Designing an antibody Fv against an ABM domain protein

This site poses a problem of mixed chemistry. Nonpolar helix surfaces lie beside acidic side chains and exposed backbone, so a binder has to cover the hydrocarbon without leaving polar groups unpartnered. The target was an ABM domain-containing protein from Actinomycetes. All structures and binding effects described here were inferred by computation, and none was observed experimentally.

Target sequence: MAVVRTTRFQVDPEVVDEFLRRRAVMIDTLRQAFPGLVQARLARVDERTWVDTWLWESAEHVQAALGGAATIPAVPAAFELVSDAEAEQAEVVDAR

Starting Fv: VH: EVQLVESGGGLVQPGGSLRLSCAASGFTRRSQLTHWVRQAPGKGLEWVGAIYAGIDFINYADSVKGRFTISADTSKNTAYLQMNSLRAEDTAVYYCARNESSRYKNYFDYWGQGTLVTVSS VL: DIQMTQSPSSLSASVGDRVTITCRASQVIDDKVAWYQQKPGKAPKLLIYAADKLQSGVPSRFSGSGSGTDFTLTISSLQPEDFATYYCQQDYNMPPTFGQGTKVEIK

Predicted structure:
Amino acid sequence: MAVVRTTRFQVDPEVVDEFLRRRAVMIDTLRQAFPGLVQARLARVDERTWVDTWLWESAEHVQAALGGAATIPAVPAAFELVSDAEAEQAEVVDAR
Amino acid sequence: EVQLVESGGGLVQPGGSLRLSCAASGFTRRSQLTHWVRQAPGKGLEWVGAIYAGIDFINYADSVKGRFTISADTSKNTAYLQMNSLRAEDTAVYYCARNESSRYKNYFDYWGQGTLVTVSS
Amino acid sequence: DIQMTQSPSSLSASVGDRVTITCRASQVIDDKVAWYQQKPGKAPKLLIYAADKLQSGVPSRFSGSGSGTDFTLTISSLQPEDFATYYCQQDYNMPPTFGQGTKVEIK
């Protein structure tokens, strides 16, 4: 069953370009290390607030990635520029 | 004023269990990353594990994986270290530590006073 | 895991001396080094972060330098309250790791 993991967080406008660069490296490295990430979509709510939506093939894929992600240096590097991060996970029940 | 207070230390036999608490006050809700660091008597500092409750990042040192569990209750601004299958080498003062920055940081500008765990027959 | 090798393990010095403590990482860690001071029976206190940035409230006689693998903590003029044990720590990747410590003692 596909799942969506959505992370909401703050990024200082001064570091947005660097954050985007670090996020790209993080995603590339995570895809090489863990299967199941289908899509990652980052949206801006306002100058500081962002919503990052990651579509995974299953909850088991998310669990495997969460179990190892912090040991990949690109992951902490991206989160250094992010504050107040909170994640929610939901089952996909309809997609068009 | 920012404050971290550990509790729950004590004397326990090998194979026993203890639960430590780290109560935080003065931090904003934006600072959710709590680390546990221990120091055996007369020895240096050893990182034990951490929890970033907001994004479910929980990590453990290899020396404690499978025996220790870190959790948090964000409504109480409290992190917990559940220690099971304790060994003599787990004897240490246990500190909780945080960074005041609202970003993900793995260096520590705030430390609790520490709580002593003694594992002895 | 990244090993942090600290030297010397101890030193004796007099008030007013310039003291230098070094820390070497087992791999390149950019500027991701913090330094702590610890007095007996007390929790560590952060002195330096990002290799060379002084933590708020820390006296300016403390300074840090280095990048890559070799890092230095310097106390320009040792004061009586500076007799303590000092630790370096990398925050480049998980797990964070500490040097073994340097005890600074009264000569």
């Amino acid at each position: 069953m596909a799942v969506v993991r959505t992370t909401r967080f703050q990024v200082d406008p001064e570091v947005v370009d660097e954050f985007l660069r670090r996020r790209a490296v993080m995603i590339d490295t995570l895809r090489q290390a863990f299967p199941g990430l289908v899509q990652a979509r980052l949206a801006r709510v306002d100058e500081r607030t962002w919503v990052d939506t990651w579509l995974w093939e299953s909850a088991e894929h998310v669990q495997a990635a969460l179990g190892g992600a912090a040991t990949i240096p690109a992951v902490p590097a991206a989160f250094e520029l992010v504050s107040d991060a909170e994640a929610e996970q939901a089952e996909v029940v309809d997609a068009r | 004023e920012v404050q971290l207070v550990e509790s729950g230390g004590g004397l326990v036999q090998p194979g026993g269990s203890l639960r430590l608490s780290c109560a935080a006050s003065g931090f904003t809700r934006r600072s959710q990353l709590t680390h546990w660091v221990r120091q055996a008597p007369g020895k240096g500092l050893e990182w034990v594990g951490a929890i970033y409750a907001g994004i479910d990042f929980i990590n453990y040192a290899d020396s404690v994986k499978g025996r220790f569990t870190i959790s948090a209750d964000t409504s109480k601004n409290t992190a917990y270290l559940q220690m099971n299958s304790l060994r003599a080498e787990d004897t240490a003062v246990y500190y909780c530590a945080r960074n005041e920055s609202s970003r993900y940081k793995n260096y520590f500008d705030y430390w609790g006073q520490g709580t002593l765990v003694t594992v002895s027959s | 895991d990244i090993q942090m090798t600290q030297s010397p393990s101890s030193l004796s010095a007099s008030v007013g001396d310039r003291v230098t403590i070094t820390c070497r990482a087992s791999q390149v860690i950019d500027d991701k080094v913090a330094w702590y001071q610890q007095k007996p029976g007390k929790a560590p206190k952060l002195l330096i972060y990002a290799a060379d940035k002084l933590q708020s409230g820390v006296p300016s006689r403390f300074s840090g330098s280095g990048s890559g693998t070799d890092f230095t903590l310097t106390i320009s003029s040792l004061q009586p309250e500076d007799f303590a044990t000092y630790y370096c720590q990398q925050d480049y990747n998980m797990p964070p790791t500490f040097g073994q410590g340097t005890k600074v003692e009264i000569k």

Binder residues carry H: or L: for the heavy or light chain, numbered sequentially along each, and target residues have no prefix. The parent is the best design so far.

In the starting model, CDR-H2 hydrogen-bonded to Arg5, Ala85 and Ala87 and covered Leu66, Val75 and Phe79. CDR-H3 lay against Pro76 and the stretch from Phe79 to Ser83. The light chain contacted Ala70 and formed a salt bridge with Glu80.

The first variant, H:Ser31Thr + H:Lys105Ile + L:Met94Leu, was predicted to bind more tightly and became the parent. The serine had only grazed Asp84, whereas threonine, with its extra methyl, packed against Glu86. Isoleucine gave up the lysine's marginal contact with Glu80, and leucine touched Ala70 less than methionine had. The new packing may have helped, but no mutation was tested alone.

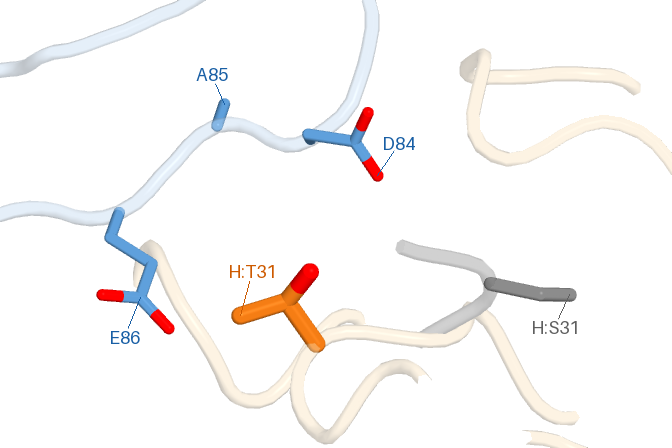
H:Ser31Thr near Asp84, Ala85 and Glu86, with the old side chain gray, the new one orange and target residues blue. Here and below, any dashes link polar atoms that lie close in one sampled model; the text follows the consensus of the predictions, so the two can differ.

H:Gly54Val + H:Ile55Val greatly underperformed in silico, and no reliable complex emerged. In the parent, H:Gly54 made a backbone hydrogen bond with Ala87, while H:Ile55 bonded to Arg5 and packed against Phe79 and residues 85 to 87. A branched side chain replacing glycine might have strained this loop, and shortening the isoleucine might have loosened it.

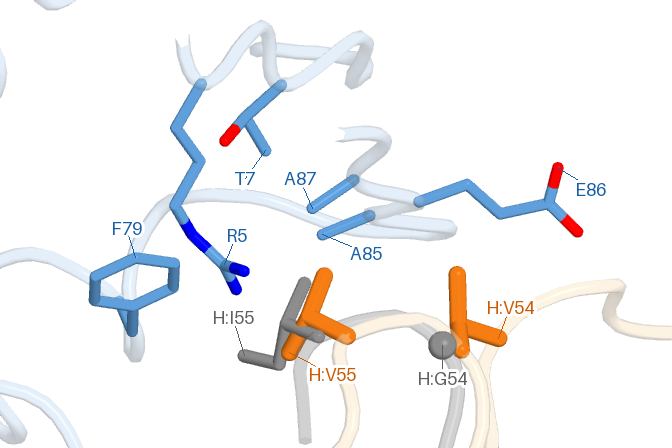
H:Gly54Val and H:Ile55Val laid onto the parent's pose, near Arg5, Phe79 and Ala87.

With H:Phe57Leu + H:Arg103Tyr + L:Asp91Ser, predicted binding was far weaker. The arginine had bonded to the Glu80 backbone and lain along Val82 and Ser83; tyrosine met Val15 and Leu81 instead. Leucine lost Leu66, and serine only brushed Glu80. Elsewhere, H:Arg29 and H:Ser102 let go of Asp84, and new bonds from CDR-H1 apparently did not compensate.

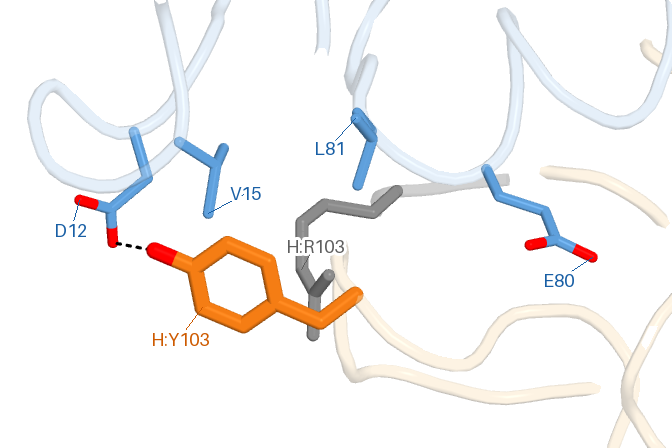
H:Arg103Tyr, with the old binder laid onto the new pose, near Val15, Glu80 and Leu81.

By the model, H:Arg29Ile + H:Phe57Ile was much less likely to bind. Isoleucine could not replace the arginine's salt bridge with Asp84, and at H:57 it may have fitted Leu66, Val75 and Phe79 poorly. No trustworthy pose was obtained to check either idea.

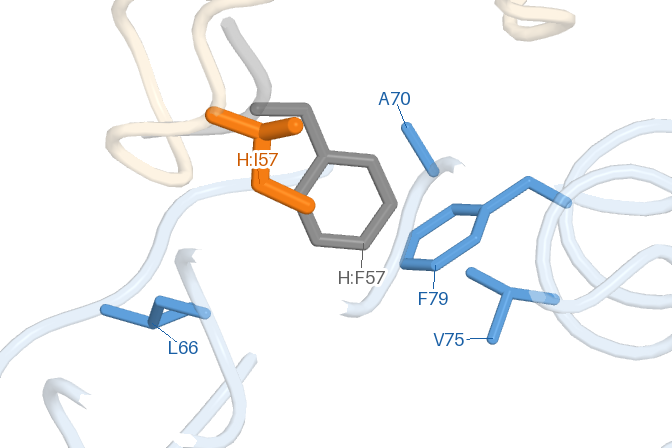
H:Phe57Ile with Leu66, Ala70, Val75 and Phe79.

H:Tyr104Leu + L:Pro95Leu outperformed the parent in silico and replaced it. H:Leu104 kept the tyrosine's contacts with Pro76 and Phe79, so that packing did not require a ring. L:Leu95 reached Ala70, where proline had made no lasting contact. L:Asn93 now met Thr71, and L:Leu94 gained Pro76 and a backbone hydrogen bond with Ala70. Removing proline's constraint may have let CDR-L3 settle against the helix.

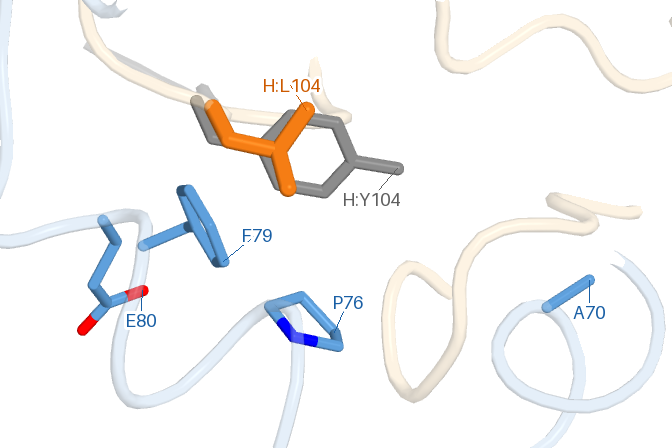
H:Tyr104Leu beside Pro76, Phe79 and Glu80.

Next, H:Phe57Leu + L:Lys32Arg + L:Asn93Thr was predicted to bind more tightly and was carried forward. Leucine kept Leu66 but lost Phe79, arginine preserved the Glu80 salt bridge while approaching the like-charged Arg22, and threonine stayed on Thr71. These contacts do not explain the gain. They came, however, with a lesson: H:Phe57Leu had also appeared in a much weaker variant, so a mutation cannot be judged by one combination.

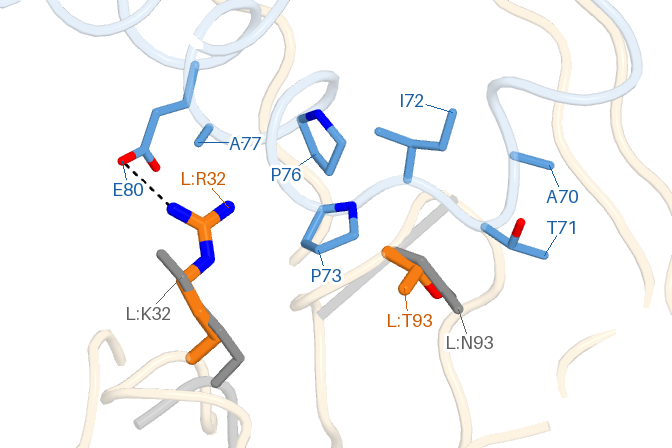
L:Asn93Thr and L:Lys32Arg with Thr71, Pro73, Ala77 and Glu80.

The variant H:Leu104Val + L:Thr93Tyr + L:Leu94Arg fell far below the parent in silico. Valine lost the Phe79 packing and a backbone bond with Val82, and tyrosine scarcely reached Thr71. Arginine bonded to Thr71 through its backbone but abandoned Ala70 and Pro76. The whole pose shifted, plausibly because two nonpolar anchors were lost together.

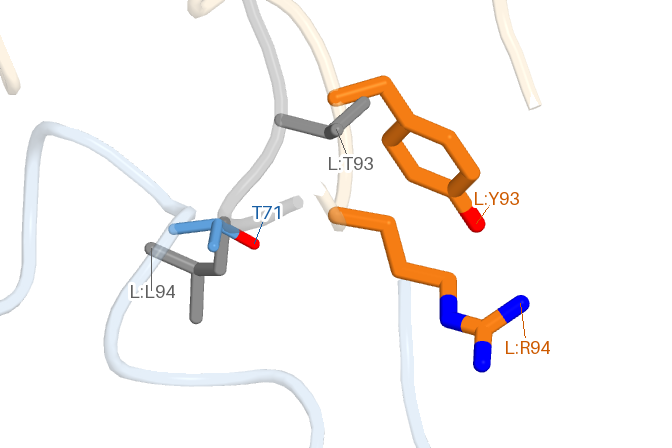
L:Leu94Arg and L:Thr93Tyr near Thr71, with the old binder laid onto the new pose.

H:Ile55Leu + H:Asn59Tyr + H:Ser102Gly + L:Asp30Glu was more likely to bind, by the model, and became the parent. Asparagine had hardly reached Ala70, but the longer tyrosine packed on it and hydrogen-bonded to the Leu66 backbone. H:Leu55 retained Arg5, Phe79 and Ala85 while losing Ala87. Glycine gave up the serine's bonds with Asp84, and L:30 still made no stable contact. Meanwhile H:Gln32 bonded to Ala85, H:Tyr52 met Phe79 and H:Ile105 met Glu80. The new tyrosine is an attractive explanation, though it was not isolated.

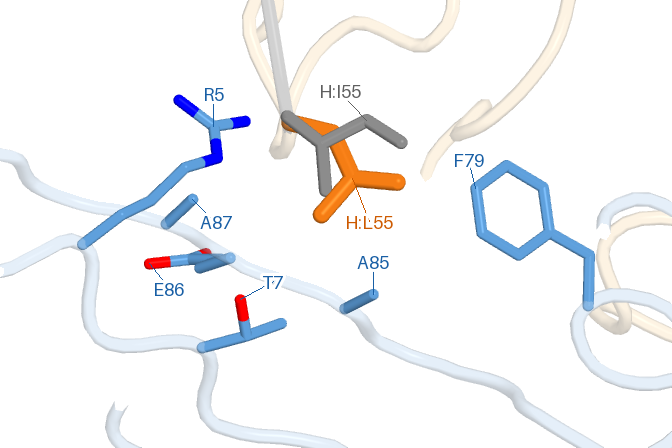
H:Ile55Leu among Arg5, Phe79, Ala85 and Ala87.

Weaker binding was predicted for H:Gly54Arg + H:Tyr59Val + L:Lys32's successor exchanged as L:Arg32Asn. H:Arg54 kept the backbone bond with Ala87 and added a salt bridge to Glu86, so this position could accommodate a side chain. Valine, however, lost the Leu66 bond and most of the Ala70 contact, and asparagine lost Ala77 and Glu80. One new ion pair apparently could not offset those losses.

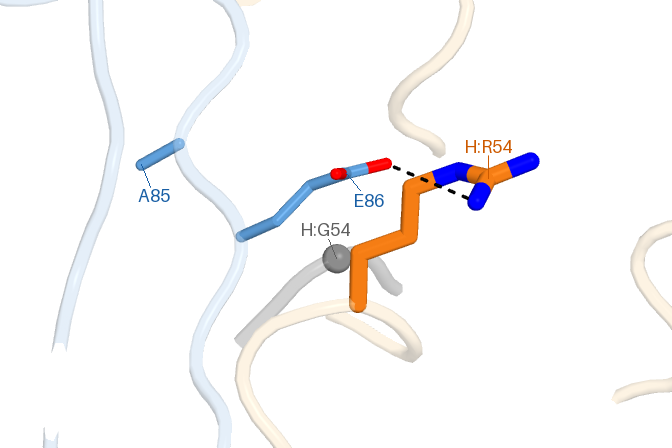
H:Gly54Arg beside Ala85 and Glu86.

H:Ile105Leu + L:Leu94Gly + L:Leu95Met underperformed in silico. H:105 still packed on Glu80 and L:95 on Ala70. Glycine kept the backbone bond with Ala70 but had no side chain to cover Ala70, Val75, Pro76 and Phe79 as leucine had. Uncovering this nonpolar patch was the likeliest cost.

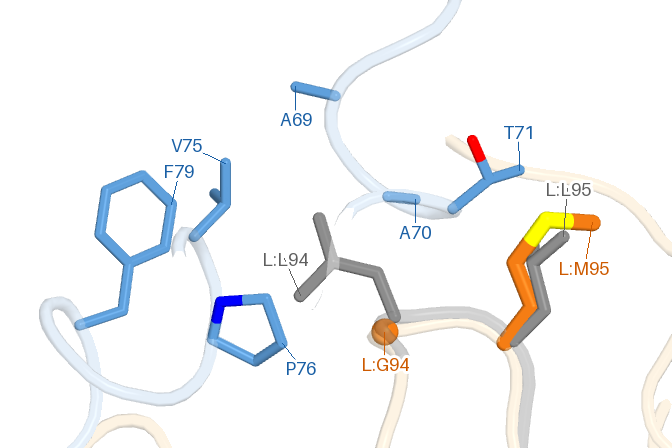
L:Leu94Gly and L:Leu95Met with Ala70, Val75, Pro76 and Phe79.

For H:Gln32His + H:Leu55Ala + H:Leu57Phe + H:Tyr59Phe, the model made binding far less likely. Histidine lost the glutamine's contacts with Asp84 and Ala85. Alanine still bonded to Arg5 but no longer packed on Phe79 or Ala85. H:Phe57 matched the leucine's contacts, whereas H:Phe59, lacking a hydroxyl, lost the Leu66 bond. Polar and nonpolar losses probably added up.

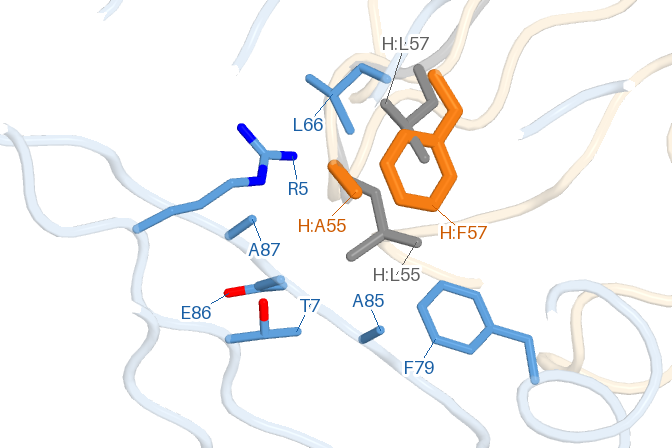
H:Leu55Ala and H:Leu57Phe with Arg5, Leu66, Phe79 and Ala85.

H:Arg29Ile + H:Tyr52Leu + H:Leu55Glu was predicted to bind much more weakly and gave no credible pose. The mutations removed the salt bridge partner of Asp84 and replaced two residues that had packed on Phe79. A carboxylate at H:55 would presumably be costly to bury there, especially with Glu86 nearby.

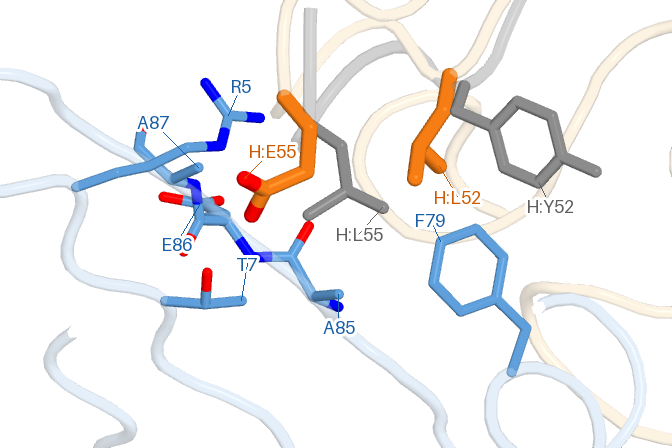
H:Leu55Glu and H:Tyr52Leu laid onto the parent's pose, near Phe79, Ala85 and Glu86.

The pair H:Thr34Val + L:Thr93Ile was less likely to bind, by the model. Neither residue at H:34 made stable contact with the target. Isoleucine kept Thr71 and added Pro73, but H:Gln32 lost its Ala85 bond, and H:Tyr52 and H:Leu57 both left Phe79. A local gain may thus have been paid for elsewhere.

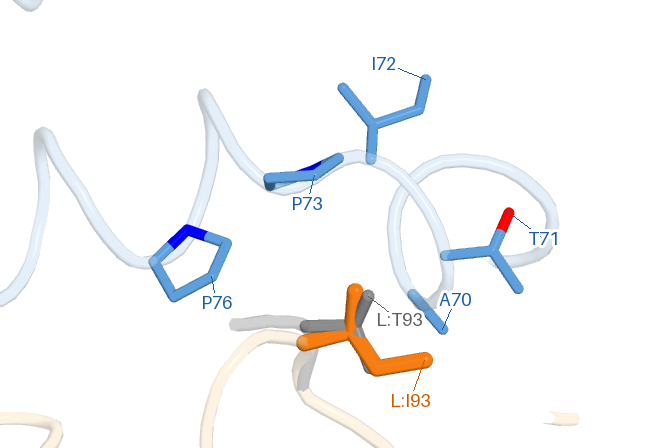
L:Thr93Ile near Thr71 and Pro73.

H:Gln32Asn + H:Leu104Ser + L:Leu94Val underperformed in silico by a wide margin. The shorter asparagine lost Asp84 and only skimmed Ala85. Serine hydrogen-bonded to Glu80 but surrendered Phe79 and Val82, while valine kept Ala70 and Pro76 and fell short of Val75 and Phe79. H:Leu57 also left Phe79, and the H:Arg29 salt bridge broke. Stripping so much cover from one aromatic ring probably mattered.

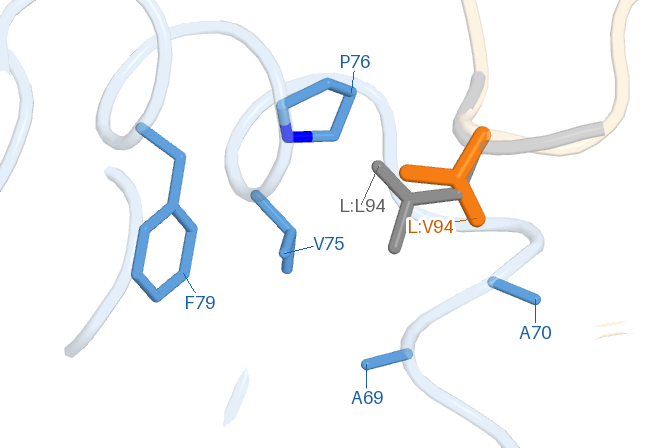
L:Leu94Val with Ala70, Val75, Pro76 and Phe79.

Combining H:Asp109Ala + L:Thr93Ile gave weaker predicted binding. H:109 had no stable target contact in either form. Isoleucine again added Pro73, and the same heavy-chain contacts with Ala85 and Phe79 disappeared. The repetition with a different partner mutation points toward L:Ile93, although it was never tried alone.

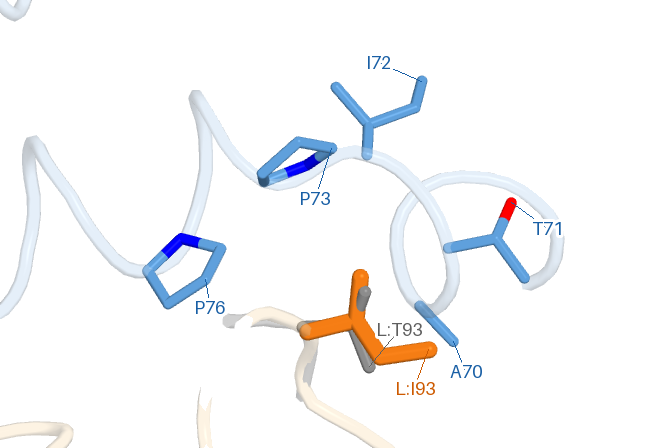
L:Thr93Ile with Ala70, Thr71, Pro73 and Pro76.

H:Tyr59Trp + L:Arg32Ser + L:Tyr92Phe + L:Leu94Phe was far less likely to bind, by the model. Tryptophan moved its hydrogen bond from Leu66 to Ala70 and added Pro76. Serine lost Ala77 and the Glu80 salt bridge, L:Phe92 lost Pro73, and L:Phe94 retained only Pro76. The pose shifted, perhaps because two enlarged side chains competed for the same surface.

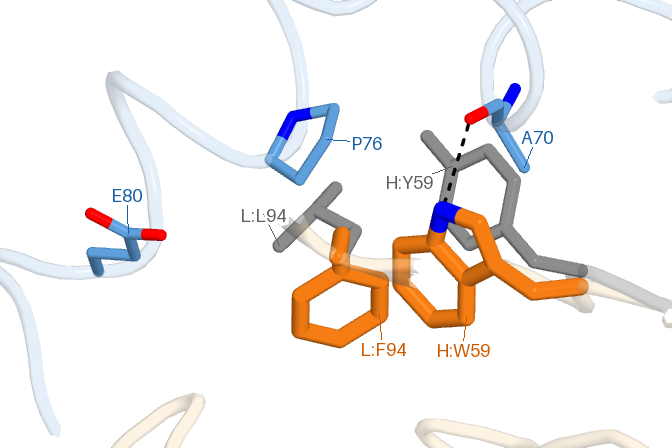
L:Leu94Phe and H:Tyr59Trp near Ala70 and Pro76, with the old binder laid onto the new pose.

H:Gly102Tyr + L:Thr93Leu was predicted to bind more weakly. Like the glycine, tyrosine only grazed Ser83 and Asp84, so its bulk bought no packing. Leucine added Pro73 to Thr71, as isoleucine had. The contacts offer no clear reason for the decline.

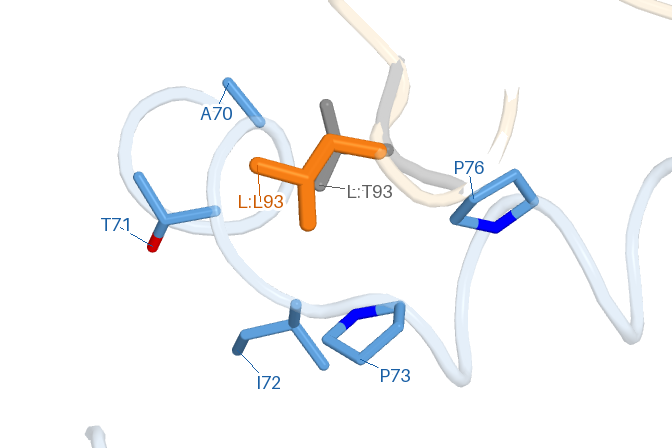
L:Thr93Leu beside Thr71 and Pro73.

The best design overall was therefore the one that introduced H:Tyr59. It had a confidently modelled interface and far outperformed the starting Fv in silico. Its heavy chain carried H:Ser31Thr + H:Ile55Leu + H:Phe57Leu + H:Asn59Tyr + H:Ser102Gly + H:Tyr104Leu + H:Lys105Ile, and its light chain L:Asp30Glu + L:Lys32Arg + L:Asn93Thr + L:Met94Leu + L:Pro95Leu.

Final Fv: VH: EVQLVESGGGLVQPGGSLRLSCAASGFTRRTQLTHWVRQAPGKGLEWVGAIYAGLDLIYYADSVKGRFTISADTSKNTAYLQMNSLRAEDTAVYYCARNESGRLINYFDYWGQGTLVTVSS VL: DIQMTQSPSSLSASVGDRVTITCRASQVIEDRVAWYQQKPGKAPKLLIYAADKLQSGVPSRFSGSGSGTDFTLTISSLQPEDFATYYCQQDYTLLPTFGQGTKVEIK

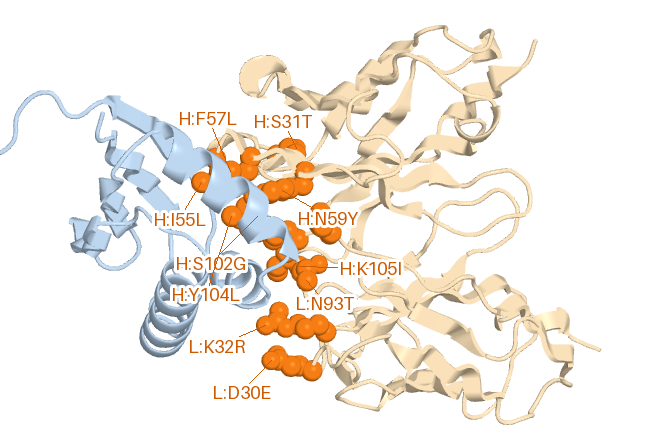
The final complex, with the target pale blue, the binder pale orange and side chains that differ from the start as orange spheres.

Because mutations always came in groups, the preferences at single positions remain inferences. The predictions favored a nonpolar core around target Phe79, built from H:Tyr52 and leucines at H:55, H:57, H:104 and L:94, with L:Leu95 on Ala70. Around it they favored polar groups with enough reach: H:Tyr59 to the Leu66 backbone, H:Gln32 to the Ala85 backbone, and arginines at H:29 and L:32 to Asp84 and Glu80. H:Arg103 lay along Glu80 to Val82, and backbone bonds from H:54, H:55, H:104 and L:94 held the loops to Ala87, Arg5, Val82 and Ala70.

The predictions disfavored variants that shrank the core leucines, put charge at H:55 or L:94, removed either salt bridge, or enlarged L:Thr93. For this target, they favored keeping Phe79 covered and its acidic neighbours paired over adding contacts at the rim.